# Tuning a nanobody against an ABM domain-containing protein

The starting design was a 122-residue nanobody seated on a largely helical patch of an ABM domain-containing protein from Roridomyces roridus. All structures and binding changes here were computed, not measured.

Target sequence: MVYVVIANMYANEGADIEQQLRTKLPELARGFLETEKGTLTWIPLQDTKDPRKWTIFERYENETSFAAHATEEIQAFLIPKIDVTKLELRFYNEL

Starting nanobody: QVQLVESGGGLVQAGGSLRLSCAASGLTSYPPGGGWFRQAPGKEREFVAAIFRKGTTDYADSVKGRFTISRDNSKNTQYLQMNSLKPEDTAVYYCAAFEFDPRGGIYFRIYWGQGTQVTVSS

Predicted complex (target, then binder):
Amino acid sequence: MVYVVIANMYANEGADIEQQLRTKLPELARGFLETEKGTLTWIPLQDTKDPRKWTIFERYENETSFAAHATEEIQAFLIPKIDVTKLELRFYNEL
Amino acid sequence: QVQLVESGGGLVQAGGSLRLSCAASGLTSYPPGGGWFRQAPGKEREFVAAIFRKGTTDYADSVKGRFTISRDNSKNTQYLQMNSLKPEDTAVYYCAAFEFDPRGGIYFRIYWGQGTQVTVSS
């Protein structure tokens, strides 16, 4: 079954941080979709009311494909830019 | 049970140095990624520095060139060397461990220490 991940994040305050996320998250998405066979969907989303709220909608061929995607490079990008105490991951099977 | 214990905080004059230590036990992946965060009264907890499992490091812009994160894997301990301290560096400093477990679909799990006070006087 397609494995779905919803990653909810709260970005650190600052126009520089928002701009870095706006610029880099779509670049990362294109890279993942071009290079990772098991990554079906990777869509970064910004909340329409709170510019610090971000969600990434992710779809993988299976849970193993998600595990292969979950790399330290993603962690290294996000950890300095988000409030890590508010990071929330939810996992689903797509029907 | 995961336990992180900070030490090395205290009162120091501006321009001085402190070295914080964070000893970890009970982690299931080894060596973990680690980091330091700080929180001043009335402010959000902010990122200070991280050292990842492969040894790469990252720093907040406000501390680059003054602070150095390192670790000693034989002692399960990470360190934050803080040089050229400023009054703005006054905060409670928290160590963190980033335990990576992809088998359960988790990017990482974060464990926190109880914090150590750093006070930099003018």

Residues are numbered sequentially along each chain, not by an antibody scheme. In the binder's CDR2, F52 lay across target E72, Q75, A76 and I79, while R53 and K54 made backbone hydrogen bonds to target E72. CDR3 covered a mostly nonpolar surface that included target F66, A67, A70, L87 and L89. Framework residues F37, F47 and W112 together rested on target I79, P80, V84 and T85, and binder E44 formed a salt bridge with target R52.

Every swap was made in the binder, and each variant was compared with the parent sequence, meaning the best design up to that point.

## 1. D58A and I110V

D58 in CDR2 grazed target A76 and P80, and I110 in CDR3 rested on target V84. Both were shortened, and the predicted outcome for binding was an improvement.

A58 settled against target A76 and V110 kept the V84 contact, although binder P102 and Y107 let go of target A67 and H69, respectively. Removing a charge beside a nonpolar patch may have helped, but neither swap was tested alone. Both were carried forward.

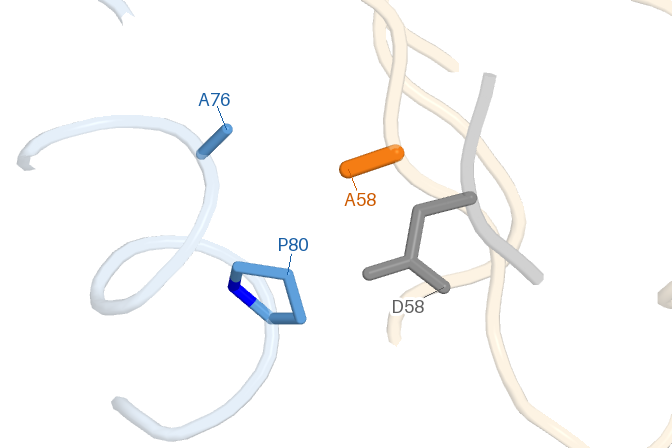
D58A beside target A76 and P80, with the old side chain gray, the new one orange and target residues blue. The close-ups each come from a single predicted structure, whose polar contacts are dashed; the text counts only contacts that most of the models share.

## 2. K54R

K54 in CDR2 leaned on target E72 and made a backbone hydrogen bond to it. K54R appeared to have no effect on predicted binding.

Arginine kept both contacts and added a salt bridge to E72. The cost of pulling water away from two charges may have offset their attraction. The parent sequence stayed.

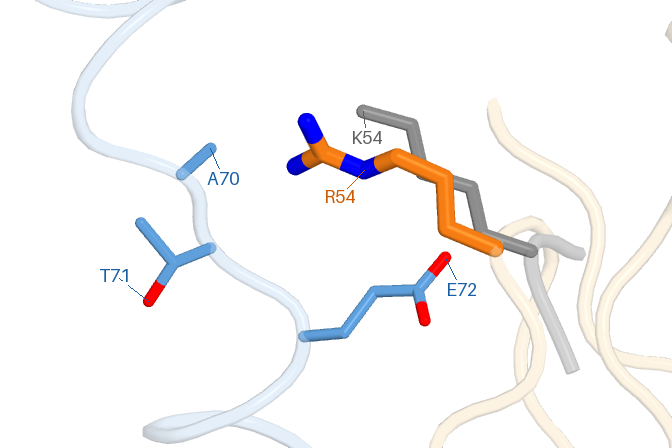
K54R with target A70, T71 and E72.

## 3. R53L

R53 in CDR2 met target E72 only through a backbone hydrogen bond. The R53L variant was expected to bind on par with the parent sequence.

Leucine preserved that bond, suggesting that the side chain mattered little here. The swap was not kept.

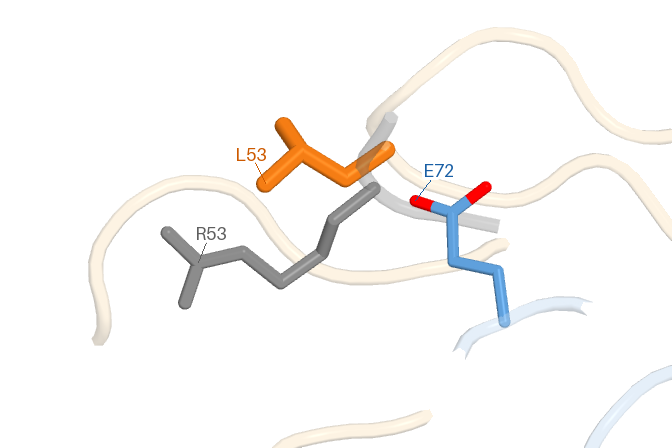
R53L next to target E72.

## 4. F52Y and T57G

Two CDR2 residues were changed: F52, which covered target E72, Q75, A76 and I79, and T57, which had no steady contact. The computed outcome was a decline in binding.

The binder shifted, and Y52 hydrogen-bonded to the backbone of target A76 while losing Q75 and I79. Either the added hydroxyl or a loop loosened by glycine could have been responsible.

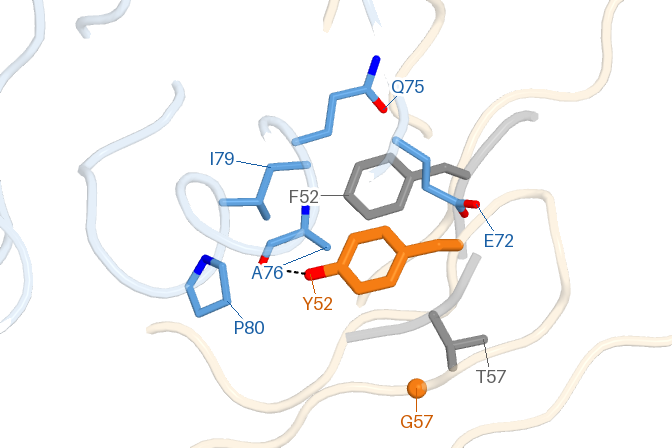
F52Y and T57G with target E72, Q75, A76, I79 and P80.

## 5. F52R and Y107M

F52 spanned the target helix from E72 to I79, and Y107 in CDR3 touched target F91. Together, F52R and Y107M appeared to impair predicted binding severely.

The binder could not be placed reliably, so no new contacts could be read. Losing two aromatic rings plausibly removed much of the packing, though their separate shares were unknown.

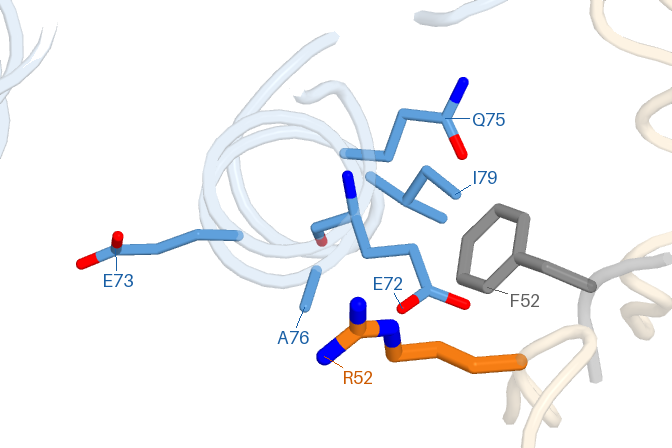
F52R among target E72, E73, Q75, A76 and I79.

## 6. K54N

K54 held target E72 through packing and a backbone hydrogen bond. The K54N variant was expected to bind more weakly than the parent sequence.

Asparagine still touched E72, but the hydrogen bond disappeared, the pose moved and binder F52 lost its own contact with E72. A short polar side chain may have been a poor substitute for lysine's long nonpolar stem.

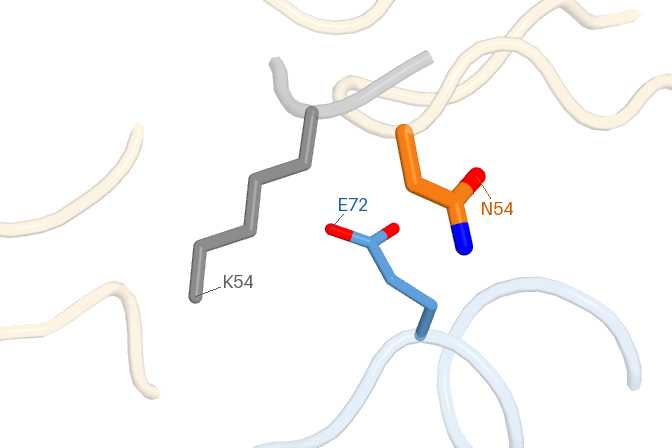
K54N beside target E72.

## 7. F52S and Y107S

Serine replaced both F52, which lay on target E72, Q75, A76 and I79, and Y107, which touched target F91. The modelled outcome was a steep decline in binding.

In a shifted pose, S52 made only a hydrogen bond to target E72, and S107 touched target L89. Binder F98 and F100 picked up target V84 and Q75, respectively, which apparently could not make up for the two missing rings.

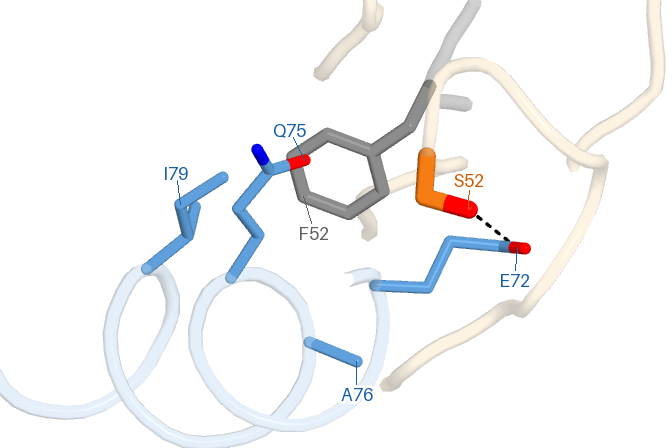
F52S with target E72, Q75, A76 and I79.

## 8. I106F

I106 in CDR3 rested against target F91. I106F appeared to leave predicted binding unchanged.

The phenylalanine lay on target I74, Q75 and L78 instead, and binder Y107 gained target L89. This looked like an even trade of one patch for another, and the parent sequence stayed.

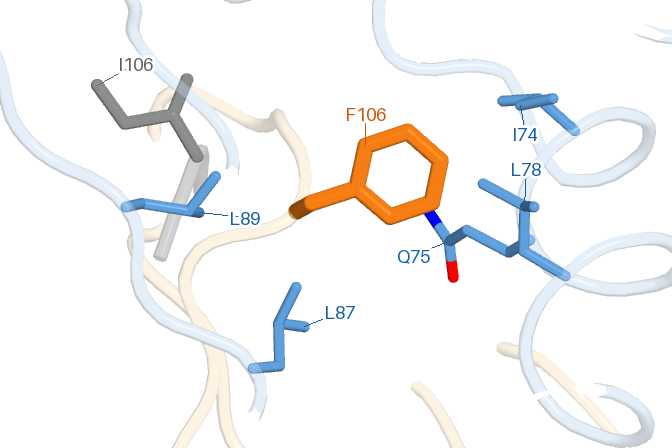
I106F near target I74, Q75, L78, L87 and L89, with the old binder overlaid on the new pose.

## 9. F108V and V110P

In CDR3, F108 contacted target I79 and L87, and V110 contacted target V84. The variant with F108V and V110P was expected to bind about as well as the parent sequence.

V108 reached target L89, while P110 only brushed V84. Binder R103 gained target E63, and binder I106 gained target A70 and L89, so the rest of the loop may have compensated. Neither swap was kept.

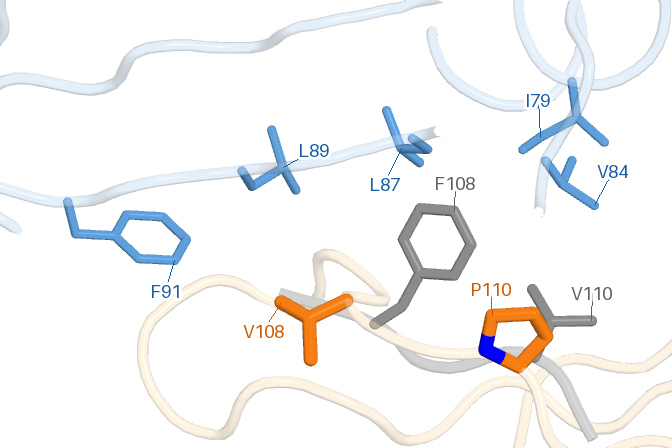
F108V and V110P with target I79, V84, L87, L89 and F91.

## 10. K54L

K54, which lay against target E72 and made a backbone hydrogen bond to it, became leucine. The predicted outcome was better binding.

Leucine retained both contacts, and binder P102 regained target A67. With arginine neutral and asparagine harmful, this position seemed to value nonpolar bulk over a positive charge, even beside a glutamate. K54L joined the parent sequence.

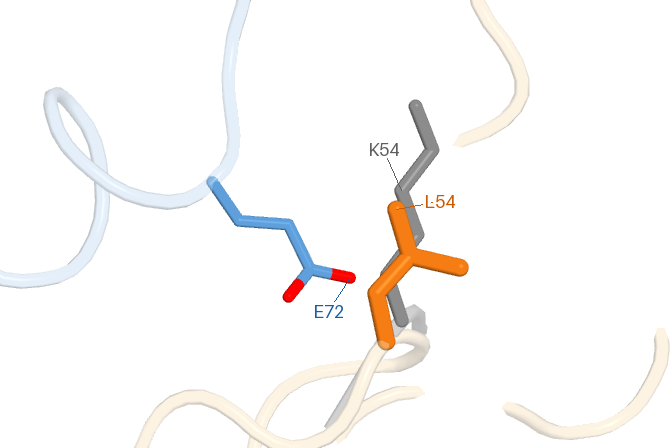
K54L next to target E72.

## 11. E99I

E99 in CDR3 had no lasting contact with the target. E99I appeared to impair modelled binding.

Isoleucine made no lasting contact either, but binder F108 came off target I79. The effect was probably indirect, perhaps through a change in the loop's shape.

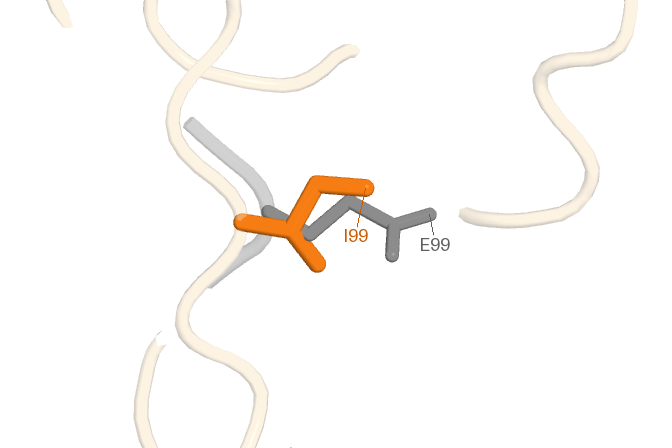
E99I, with no target residue near enough to draw.

## 12. F100L

F100 in CDR3 sat on target A70, T71 and Q75. The F100L variant was expected to show weaker binding than the parent sequence.

Leucine found no steady partner, and the pose shifted. Binder R103 and I106 made new contacts, but P102, Y107 and F108 lost target A67, F91 and L87, respectively. The ring likely helped to seat the whole loop.

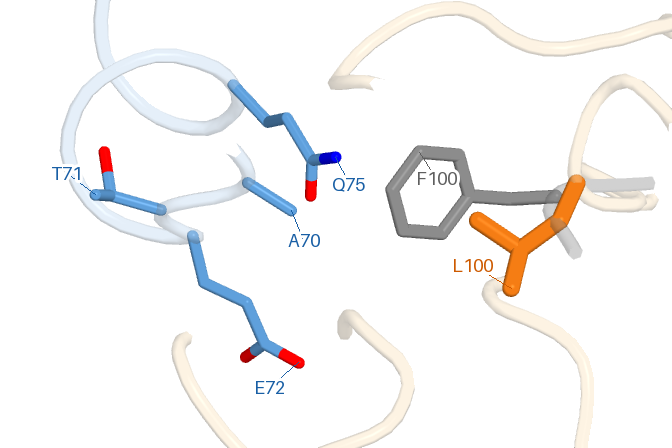
F100L with target A70, T71, E72 and Q75.

## 13. T56V and F98Q

T56 in CDR2 skimmed target E72, E73 and A76, and F98 in CDR3 lightly touched target I79. Both were swapped, and the computed outcome was a large decline in binding.

The binder moved, with V56 and G55 making backbone hydrogen bonds to target E72 and Q98 grazing target Q75. Binder F100 and P102 lost target A70 and A67. A polar residue at 98 may have unsettled CDR3, but T56V could also have contributed.

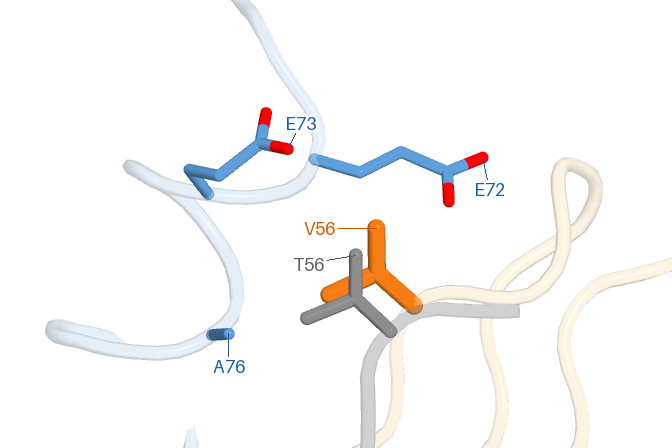
T56V beside target E72, E73 and A76.

## 14. G55D

G55 in CDR2 made only glancing contact with target E72. G55D appeared to weaken predicted binding.

Aspartate touched E72 just as lightly, so the contacts did not explain the result. Repulsion between the two acids was one possibility, and the loss of glycine's backbone freedom another.

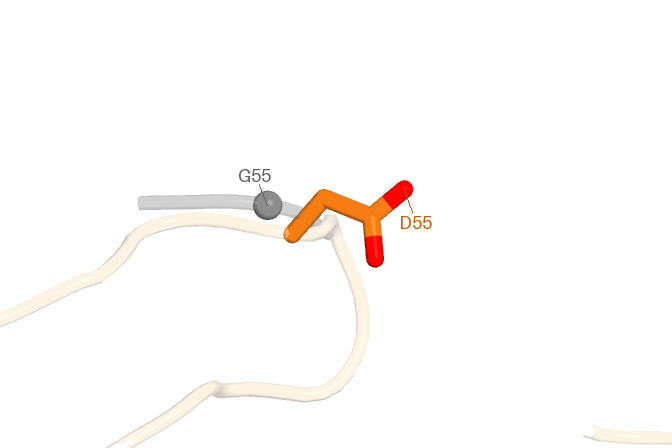
G55D, with no target residue within drawing range.

## 15. F98P

F98 only brushed target I79. The F98P variant was expected to bind far more weakly than the parent sequence.

Proline had no steady target contact, and binder F100, P102 and Y107 lost target A70, A67 and F91, respectively. F98 probably supported CDR3 from its base, a role that proline, with no aromatic ring or backbone NH, would fill poorly.

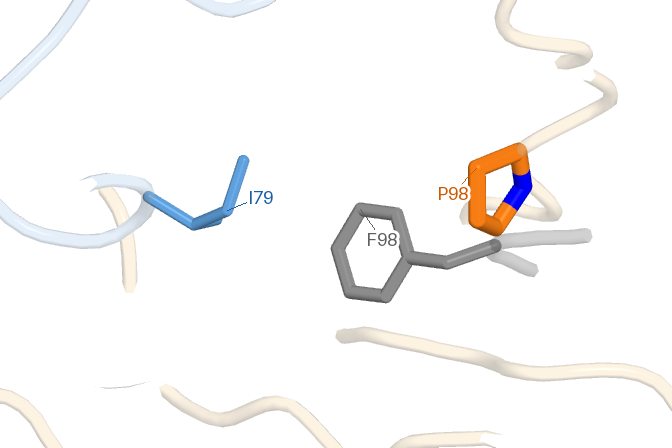
F98P near target I79.

## 16. Y107P

In the current parent sequence, Y107 hydrogen-bonded to target E63 and lay against target F66, A67 and F91. It became proline, and the predicted outcome for binding was an improvement.

P107 merely grazed target L89, but binder F100 gained a contact with that residue. Proline may have stiffened CDR3 in a shape that seated F100 better, outweighing the lost tyrosine contacts. Y107P was carried forward.

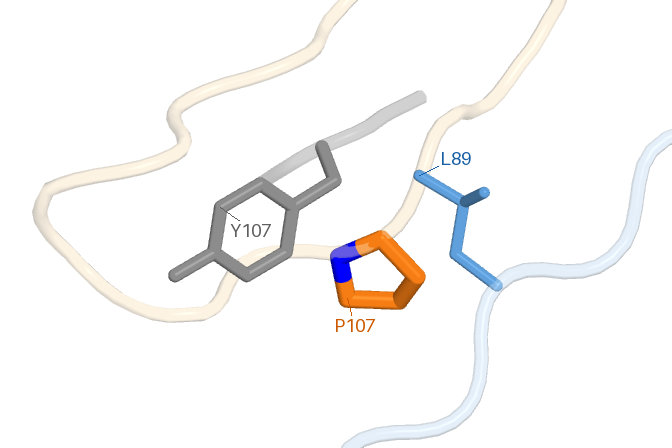
Y107P near target L89, with the old binder overlaid on the new pose.

## 17. A58S and P102R

A58 in CDR2 touched target A76, and P102 in CDR3 nestled against target F66, A67 and A70. Together, A58S and P102R appeared to impair computed binding greatly.

S58 added a hydrogen bond to the backbone of target A76. R102 kept target F66 and A67, but both it and binder F100 lost A70. A long charged side chain may have fitted this nonpolar patch badly, though the two swaps were not separated.

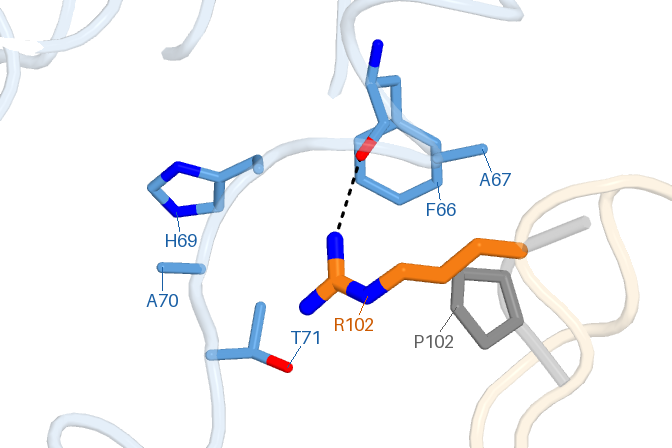
P102R with target F66, A67, H69, A70 and T71.

## 18. F100L

With P107 in the parent sequence, F100 now contacted target F66, A70 and L89. The F100L variant was expected to bind less well than this parent.

Leucine held only L89. As in the earlier background, it seemed too small to replace the broad, flat ring.

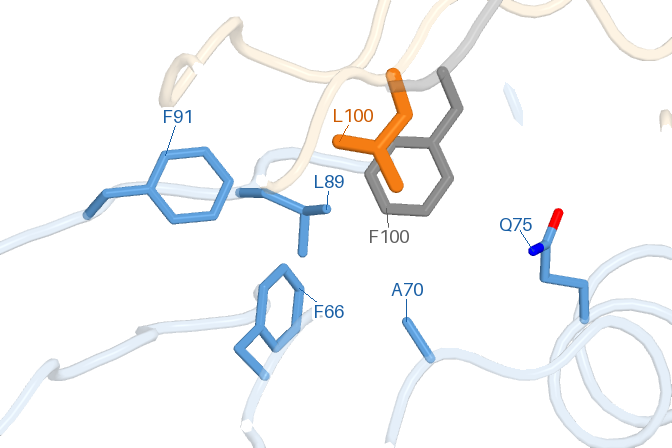
F100L among target F66, A70, Q75, L89 and F91.

## 19. F52Y

F52, still lying across target E72, Q75, A76 and I79, was changed to tyrosine, this time alone. The modelled outcome was a sharp decline in binding.

Tyrosine kept all four contacts and added a hydrogen bond to the backbone of target Q75, so the contacts offered no explanation. Burying the hydroxyl may have cost more than that bond returned.

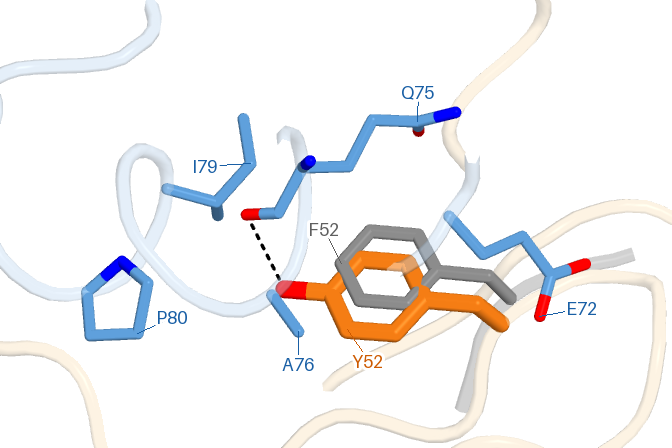
F52Y with target E72, Q75, A76, I79 and P80.

## The final design

The best design was variant 16, carrying D58A, K54L, Y107P and I110V. It was predicted to bind far better than the starting nanobody, and its interface was modelled with confidence.

Final nanobody: QVQLVESGGGLVQAGGSLRLSCAASGLTSYPPGGGWFRQAPGKEREFVAAIFRLGTTAYADSVKGRFTISRDNSKNTQYLQMNSLKPEDTAVYYCAAFEFDPRGGIPFRVYWGQGTQVTVSS

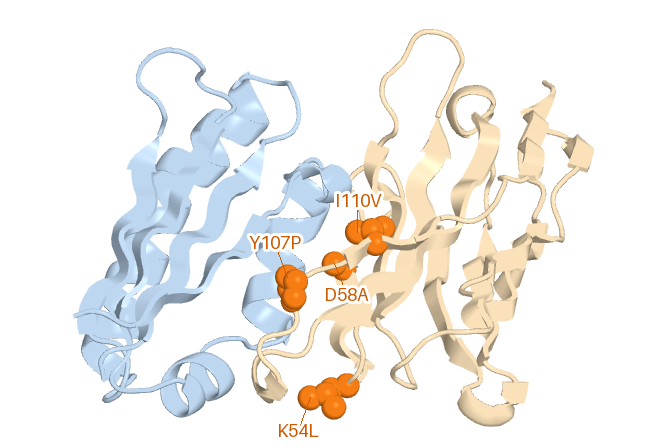
The final complex, with the target pale blue, the binder pale orange and side chains that differ from the start as orange spheres.

## What this target wants from a binder

The predictions favored a mostly nonpolar interface built around two binder phenylalanines: F52 on target E72, Q75, A76 and I79, and F100 on target F66, A70 and L89. Binder P102 sat on target F66, A67 and A70, while F37, F47, F108, V110 and W112 covered the target surface from I79 to L87.

In CDR2, they favored intact backbone hydrogen bonds to target E72, with leucine at 54 and glycine at 55. Alanine at 58 and valine at 110 were supported only as a pair. In CDR3, they favored F98, E99 and P107, which hardly touched the target and probably shaped the loop. Binder positions 53 and 106, and 108 together with 110, tolerated the nonpolar swaps tried.

The predictions argued against tyrosine at binder position 52, leucine at 100, asparagine at 54, aspartate at 55, proline at 98 and isoleucine at 99. Paired swaps that put polar or charged side chains at 52, 98 or 102 also fared poorly. An extra salt bridge or hydrogen bond was not enough to improve predicted binding, which seemed to depend more on nonpolar fit and loop shape.